Client: Which surface of the target does this antibody cover?

Consultant: The target is an AraC-type arabinose-binding/dimerisation domain-containing protein from an Alphaproteobacteria bacterium. The antibody Fv covers several loops, neighbouring strand and helix residues, and the C-terminal tail, a surface mixing charged and hydrophobic side chains. All structures and effects here are computed predictions, unconfirmed by experiment.

Client: These are the sequences.

Target: MERAAFEARVREQGFDEIVERAMPANEVNAMHAHDFDAQILIVAGQMTMRREFGEHVFHTGEICEITAGTLHEERAGPLGATYVAGRRRRIMAAQ

Starting antibody: VH: EVKLHQSGAELVNPGASVKISCKAPGYNFKLTLMEWVKQRPGHGLEWIGEIFPLKGLVNYNEKFKDKATFTADTSSNTAYMQLSSLTSDDSAVYYCAKLQPGYWGQGTTVTVSS VL: DIELTQSPSSMYASLGERVTITCKASQDIGFYLNWFQQKPGKSPKTLIYHADNLLDGVPSRFSGSGSGQDYSLIISSLEFEDMGIYYCLQYFGIVKTFGGGTKLELK

The two are predicted to dock like this:
């Protein structure tokens, strides 16, 4: 999917916080979870996403989806990974 | 298989409150959402809301925001749902769940006496 | 809220028959759909998660397919123990929603 089309689509779906990240070659973001939902388009390189139910490799042009509260680990490929993420924060209040 | 263990059945008077517990394995308790679901006999399932224990954040279905209150104790890996001002419409089976990959508690039956 | 429409609402099928149950979402929910089974008086049991992944311990005759808005649960060869009600559930939206269920009975 092209970047502009991706950004337009995710904004239409309520993912209105757009961020870009570049991960250096072989970088690992250890197992973690966010308080926001994300859709992630790989724009360069590749990224491996490991979740409790399996590991998936995402190449340039592919989209990864992560909901809030989902444990995941991200690993950049040997040439790194650049991605664009649309984020949607849930309406949550402190207890 | 992840096991979610809920507290036992409750028989309560109208207007009372009840607090249901859900114990989960500790390794990911605080880092994942806990969902709460209502099922009435002969009715569908309804999502009540969720809690993110690490940050103490909650998200309620608008229908239940004045009925349910979520808390969590990360030291005991236990989530709680309190139901207040009980009426006969609150008689149901209540589940805790984790939706990824998909683990359900055994259910807690609440019966509000008429 | 994202609406899930299951079809059929009920059905009869014979042992060994291939059974297909469908779930249609009112908007694109990606792969964020689970299938679960519930037998009378029992808690839900997840069969398929993330649209097409078989949960460990679930018989291989169960499979899931679909993405976007159209999803299917398939039982390749129906067995006696497969009687019950089958539900789809989406967790893409902020508000999680369930299908109305499909009651599966043996002829």

Consultant: Antibody residues carry H: or L: for the heavy or light chain, and target residues have no prefix. Numbering is sequential along each chain. Each candidate is compared with the parent sequence, the best design so far.

Client: What do H:P101A and L:I94L do?

Consultant: Predicted binding is about the same. In CDR-H3, proline and alanine both only graze Glu52 and Phe53. In CDR-L3, leucine keeps isoleucine's packing against Arg90 but loses Arg88, at no apparent cost.

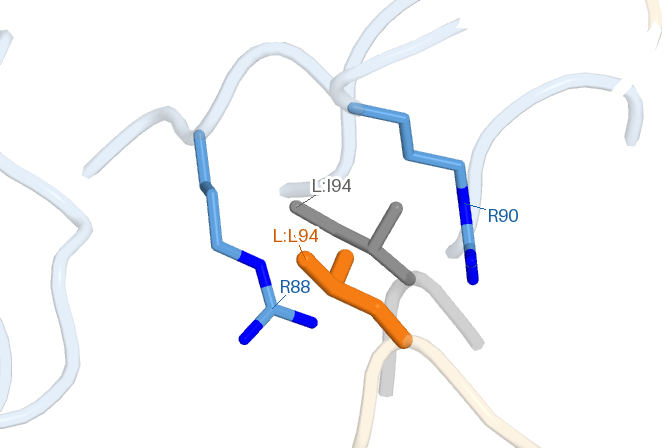
L:I94L beside Arg88 and Arg90, with the old side chain gray, the new one orange and target residues blue. In every panel, a dashed line is a polar contact in that particular model; the description keeps to bonds found in a majority of the models.

Client: And H:G56S with H:Q100H?

Consultant: This candidate is expected to bind comparably. Serine preserves the CDR-H2 backbone hydrogen bond to Gln95. Histidine gives up H:Gln100's hydrogen bonds to Thr67 and Thr70, but still rests on Thr70 and adds Phe53, perhaps an even trade.

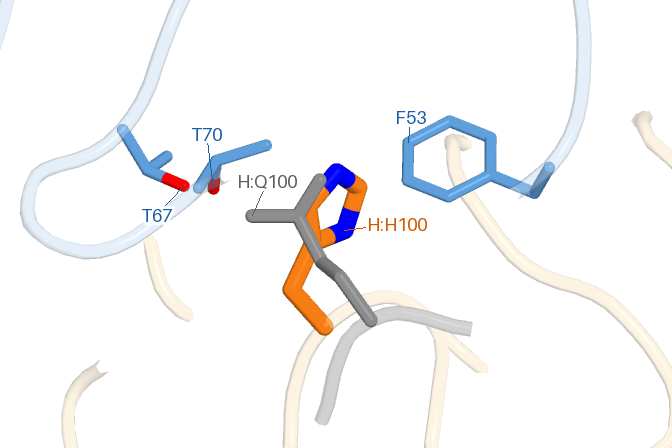
H:Q100H with Phe53, Thr67 and Thr70.

Client: How about H:Y27F and H:L33V?

Consultant: Little change in binding is predicted. In CDR-H1, phenylalanine loses a marginal contact with Glu52, and the shorter valine scarcely reaches Ala68 and Gly69, where leucine packs. Contacts elsewhere with Leu71 and Met92 also lapse.

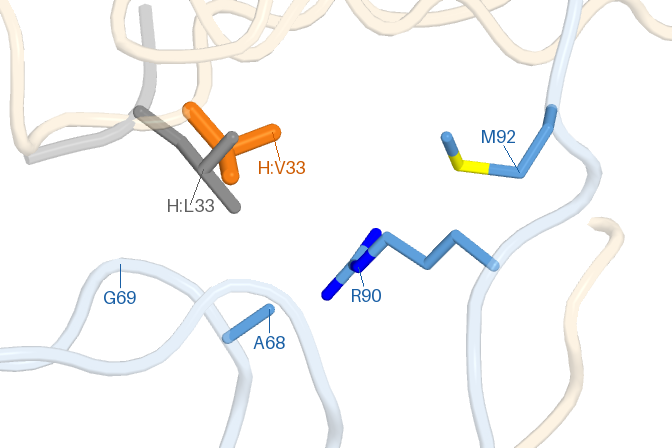
H:L33V near Ala68 and Gly69.

Client: What about H:F52Y with H:L57F?

Consultant: They are predicted to impair binding severely. In the parent's CDR-H2, H:Phe52 lies against His34, Asp35 and Gly69, and H:Leu57 against Met92. The candidate cannot be placed reliably on the target, so crowding by the larger side chains is only a guess.

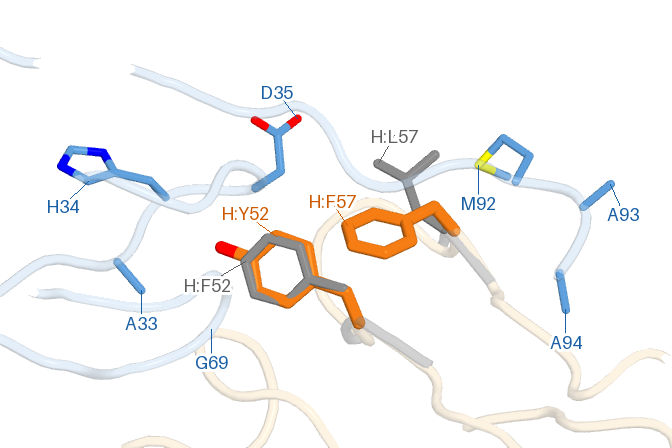
H:F52Y and H:L57F near His34, Asp35, Gly69 and Met92.

Client: And H:G56D with L:G93I?

Consultant: Predicted binding is far weaker, with no dependable binding geometry. In the parent, H:Gly56 bonds to Gln95's backbone and L:Gly93 brushes Arg88 and Arg90. Either loop may need glycine's small size or flexibility.

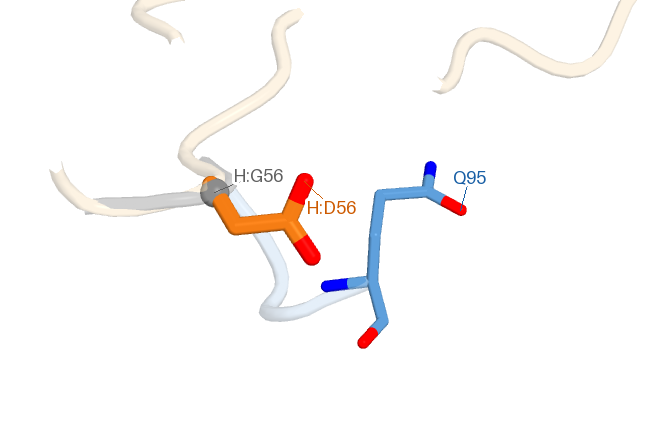
H:G56D near Gln95, overlaid on the parent's pose.

Client: What follows from H:L57Y and L:I94W?

Consultant: This is expected to be a much weaker binder. Large rings replace the aliphatic side chains that meet Met92 and the Arg88/Arg90 pair, respectively. Excess bulk is plausible, but no trustworthy complex emerges to show where.

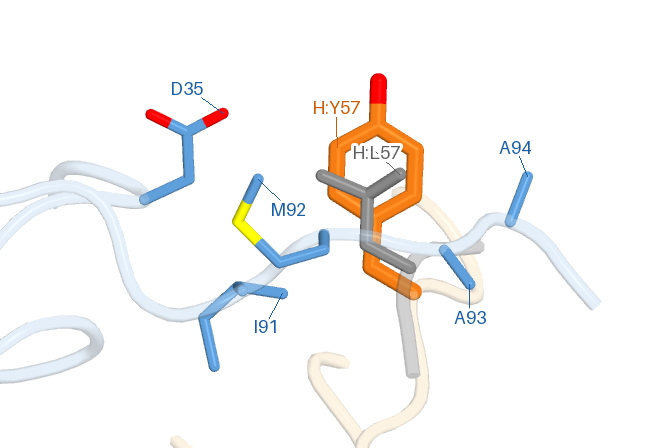
H:L57Y near Asp35, Ile91 and Met92.

Client: Suppose H:F52Y comes with H:Y27L?

Consultant: Predicted binding holds level. H:Leu27 has no lasting contact, and H:Tyr52 keeps Asp35 while losing His34 and Gly69. Tolerance of tyrosine here casts suspicion on H:L57F in the earlier pairing.

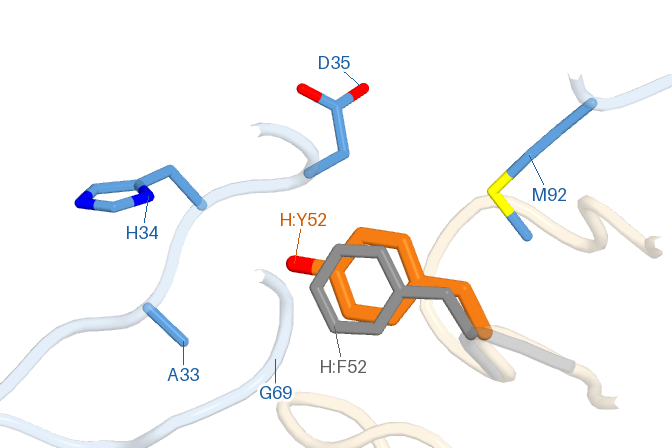
H:F52Y with His34, Asp35 and Gly69.

Client: What do H:L31E and H:N59A do?

Consultant: They are predicted to leave binding much as it is. Glutamate loses leucine's packing on Leu71, and alanine loses asparagine's on Met92, while H:Leu57 gains Asp35. Neither lost contact seems essential.

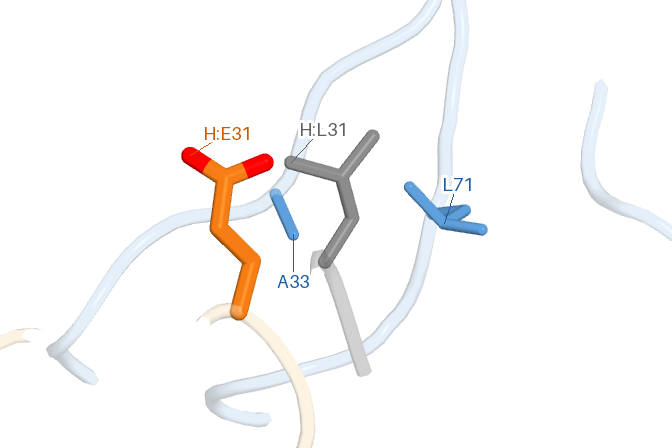
H:L31E near Ala33 and Leu71.

Client: And L:F92R with L:I94V?

Consultant: An equivalent binder is expected, so the parent sequence is still the starting one. Arginine exchanges packing on Phe15 for a salt bridge to Glu65, keeping the backbone hydrogen bond to Arg88. Valine retains Arg88 but not Arg90. Lost heavy-chain contacts with Leu71, Gly69 and Gln95 may offset the new bridge.

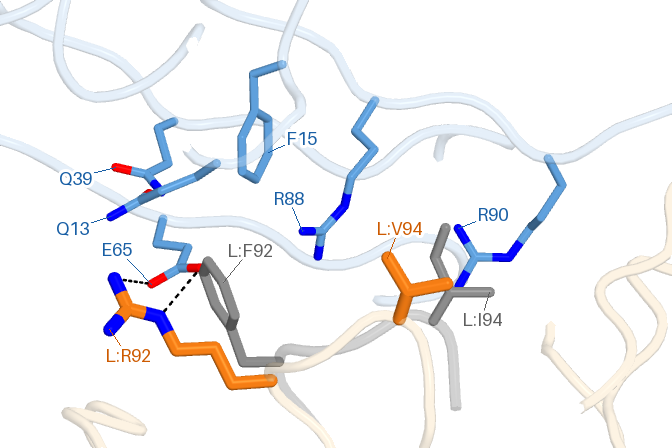
L:F92R and L:I94V with Phe15, Glu65, Arg88 and Arg90.

Client: How about H:Y27R and H:F52R?

Consultant: The pair is predicted to improve binding. H:Arg52 replaces phenylalanine's contacts with a salt bridge to Asp35 and packing on Ala33 and Ile91. H:Leu33 and H:Glu50 also gain Ile91, although backbone bonds to Ala93 and Gln95 disappear. A long, positive side chain suits this acidic spot beside a hydrophobic residue. H:Arg27 makes no stable contact, so H:Arg52 is the likelier cause, though it is not isolated. Both mutations enter the parent sequence.

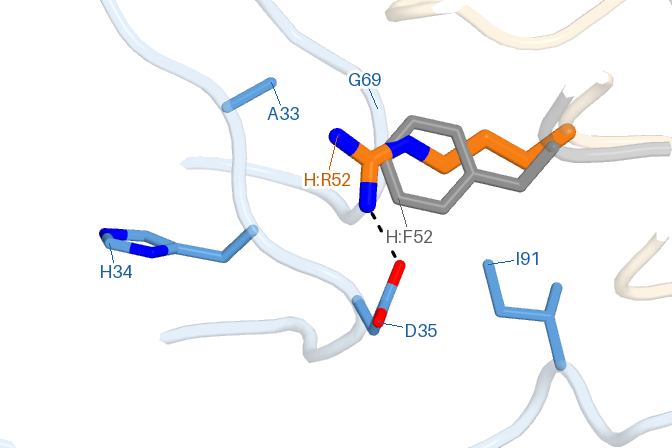
H:F52R with Ala33, Asp35 and Ile91.

Client: What about H:L33R and H:K55R?

Consultant: Predicted binding is much weaker, and the antibody's placement becomes uncertain. H:Leu33 sits against Ala68, Gly69 and Ile91, a nonpolar patch that probably accommodates arginine poorly. Replacing H:Lys55 could also disturb its salt bridge to Asp35, despite conserving the charge.

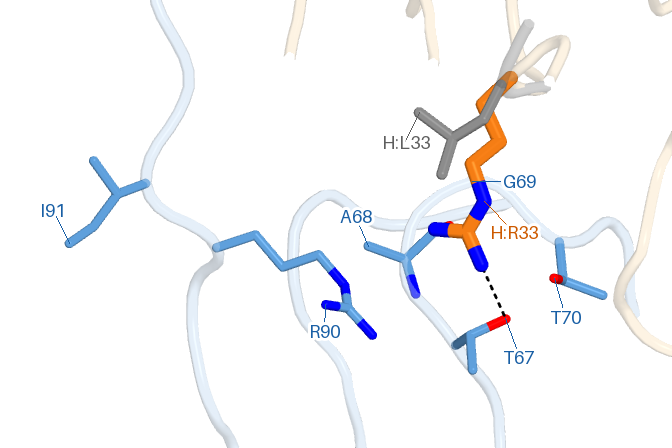
H:L33R near Ala68, Gly69 and Ile91.

Client: And H:Y103W with L:Y32R?

Consultant: This candidate is expected to be a stronger binder and becomes the parent sequence. In CDR-H3, tryptophan reaches Glu52 and Phe53, where the smaller tyrosine makes no consistent contact. In CDR-L1, tyrosine merely rests on Glu65, whereas arginine adds a salt bridge to it and a hydrogen bond to Gln39. L:Asp28 also regains its starting salt bridge to Arg9, while some tail contacts lapse. Either mutation, or both, could supply the gain.

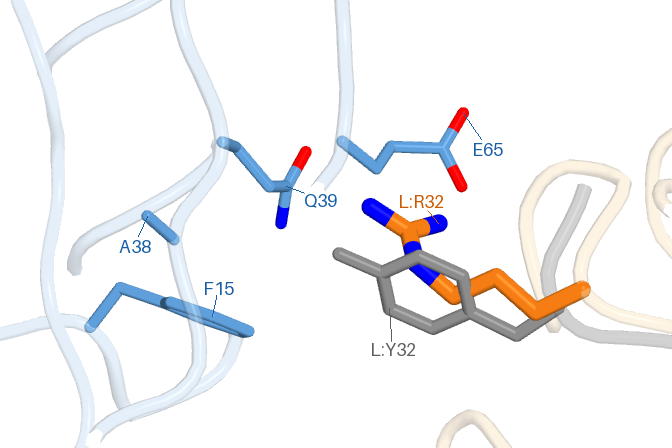
L:Y32R with Gln39 and Glu65.

Client: What do L:H50F and L:G93A do?

Consultant: They are predicted to impair binding greatly. In CDR-L2, phenylalanine still packs against Glu65 but cannot make histidine's hydrogen bond, although L:Tyr91 forms one instead. Alanine, like glycine, only skims Arg88, and H:Leu33 and H:Leu57 lose Ile91. The missing histidine bond may matter, but so may L:Gly93, whose earlier replacement also accompanies a steep drop.

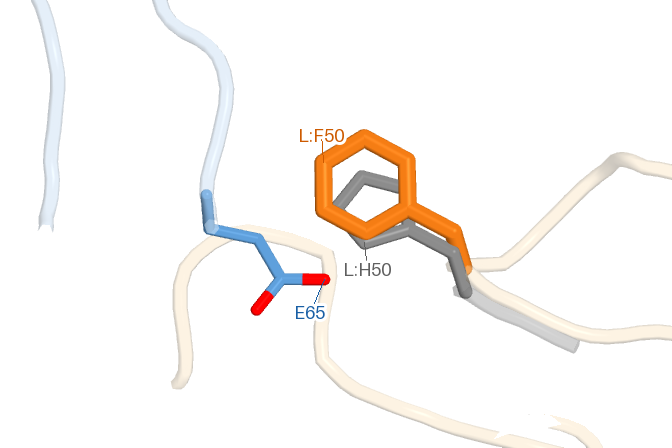
L:H50F beside Glu65.

Client: How does H:L33R fare with H:N59I?

Consultant: A far weaker binder is expected, with no credible docked arrangement. H:Asn59 hardly reaches Arg90 in the parent, while H:Leu33 covers Ala68, Gly69 and Ile91. Both H:L33R candidates do badly, which implicates arginine without proving it responsible.

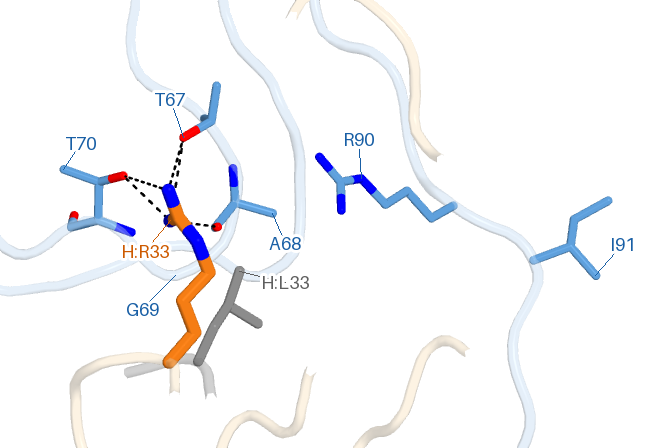
H:L33R with Ala68, Gly69, Arg90 and Ile91.

Client: And H:G56V with H:L57F?

Consultant: Predicted binding is much weaker. Valine, like glycine, stays at the fringe near Ala94, but phenylalanine loses leucine's close fit against Asp35 and Ile91. The salt bridges from H:Lys55 to Asp35 and L:Asp28 to Arg9 also go. Together with the earlier candidates, this suggests a ring fits poorly in place of H:Leu57.

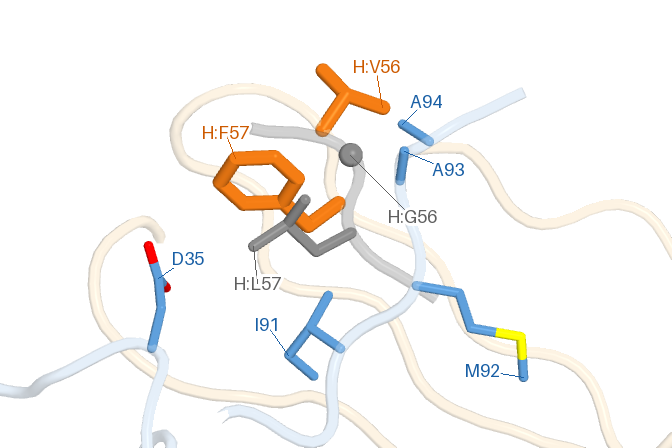
H:L57F and H:G56V near Asp35, Ile91 and Ala94.

Client: What about H:L33S and L:Y91H?

Consultant: These mutations are predicted to impair binding sharply. Serine offers little hydrophobic surface for leucine's patch, and histidine may not reproduce L:Tyr91's packing on Thr67. Without a reliable complex, both explanations remain tentative.

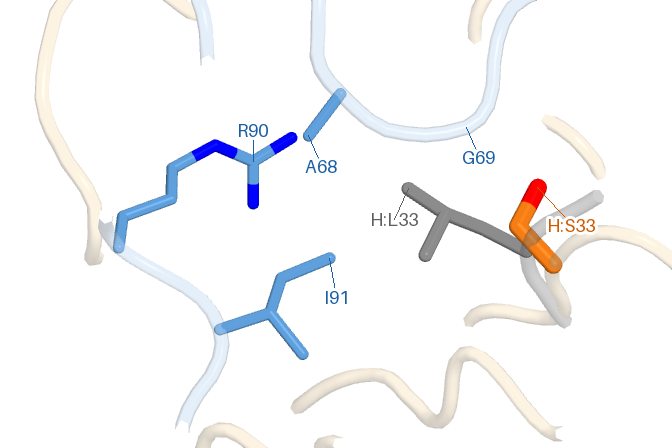
H:L33S near Ala68, Gly69 and Ile91, overlaid on the parent's pose.

Client: And L:R32H with L:I94Y?

Consultant: Predicted binding is stronger, and both mutations are kept. Tyrosine lies against Arg88 as well as Arg90, where the parent's isoleucine meets only Arg90. Aromatic faces pair well with arginine's flat, charged group. Histidine stays against Glu65 but loses the salt bridge and the Gln39 contacts. H:Arg52 and H:Asn59 gain Ile91 as H:Leu33 loses it. The added packing may outweigh the lost polar bonds, though the mutations' effects are not separated.

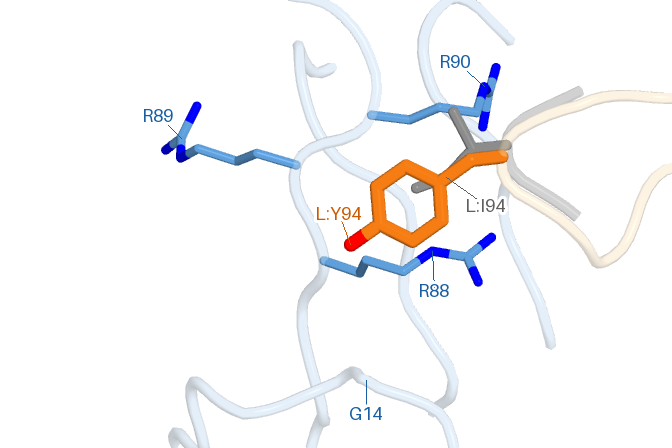
L:I94Y with Arg88 and Arg90.

Client: Which design is best overall?

Consultant: That last candidate, which is expected to be a far stronger binder than the start. It carries H:Y27R, H:F52R, H:Y103W, L:Y32H and L:I94Y.

Final antibody: VH: EVKLHQSGAELVNPGASVKISCKAPGRNFKLTLMEWVKQRPGHGLEWIGEIRPLKGLVNYNEKFKDKATFTADTSSNTAYMQLSSLTSDDSAVYYCAKLQPGWWGQGTTVTVSS VL: DIELTQSPSSMYASLGERVTITCKASQDIGFHLNWFQQKPGKSPKTLIYHADNLLDGVPSRFSGSGSGQDYSLIISSLEFEDMGIYYCLQYFGYVKTFGGGTKLELK

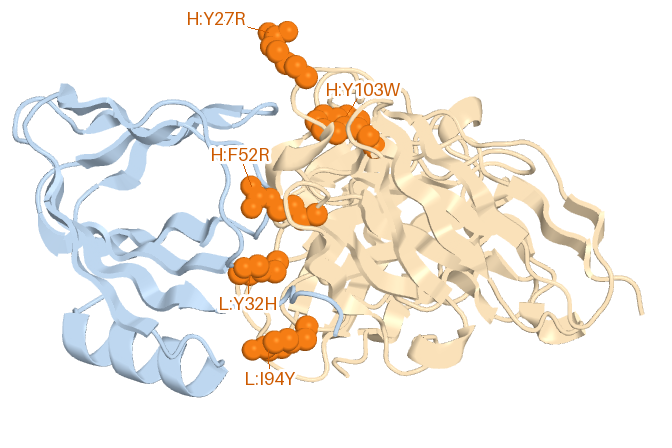
The final complex, with the target pale blue, the antibody pale orange and side chains that differ from the start as orange spheres.

Client: What does this target want from a binder?

Consultant: The predictions favor complementary charges around close packing. Asp35 takes long, positive neighbours: H:Lys55 forms the salt bridge, while H:Arg52, in the final complex, packs there and bonds to Ala33's backbone. Acidic H:Glu50 and L:Asp28 pair with Arg90 and Arg9. Aliphatic H:Leu57 fits the tail around Ile91, and H:Leu33 meets Ala68, with valine tolerated in the starting design.

On the light chain, they favor aromatics: L:Tyr94 against Arg88 and Arg90, L:Tyr91 on Thr67, L:Tyr49 on Phe53, and L:Phe92 on Phe15, though arginine is tolerated at that last position. Glu65 suits polar partners such as L:His50 and L:His32. H:Arg27 and H:Trp103 have no firm final contacts, so their value is uncertain.

The predictions argue against rings replacing H:Leu57, arginine or serine replacing H:Leu33, enlarging L:Gly93, removing L:His50's hydrogen bond, and aspartate or valine replacing H:Gly56. All these warnings come from paired mutations, so those that recur deserve the most weight.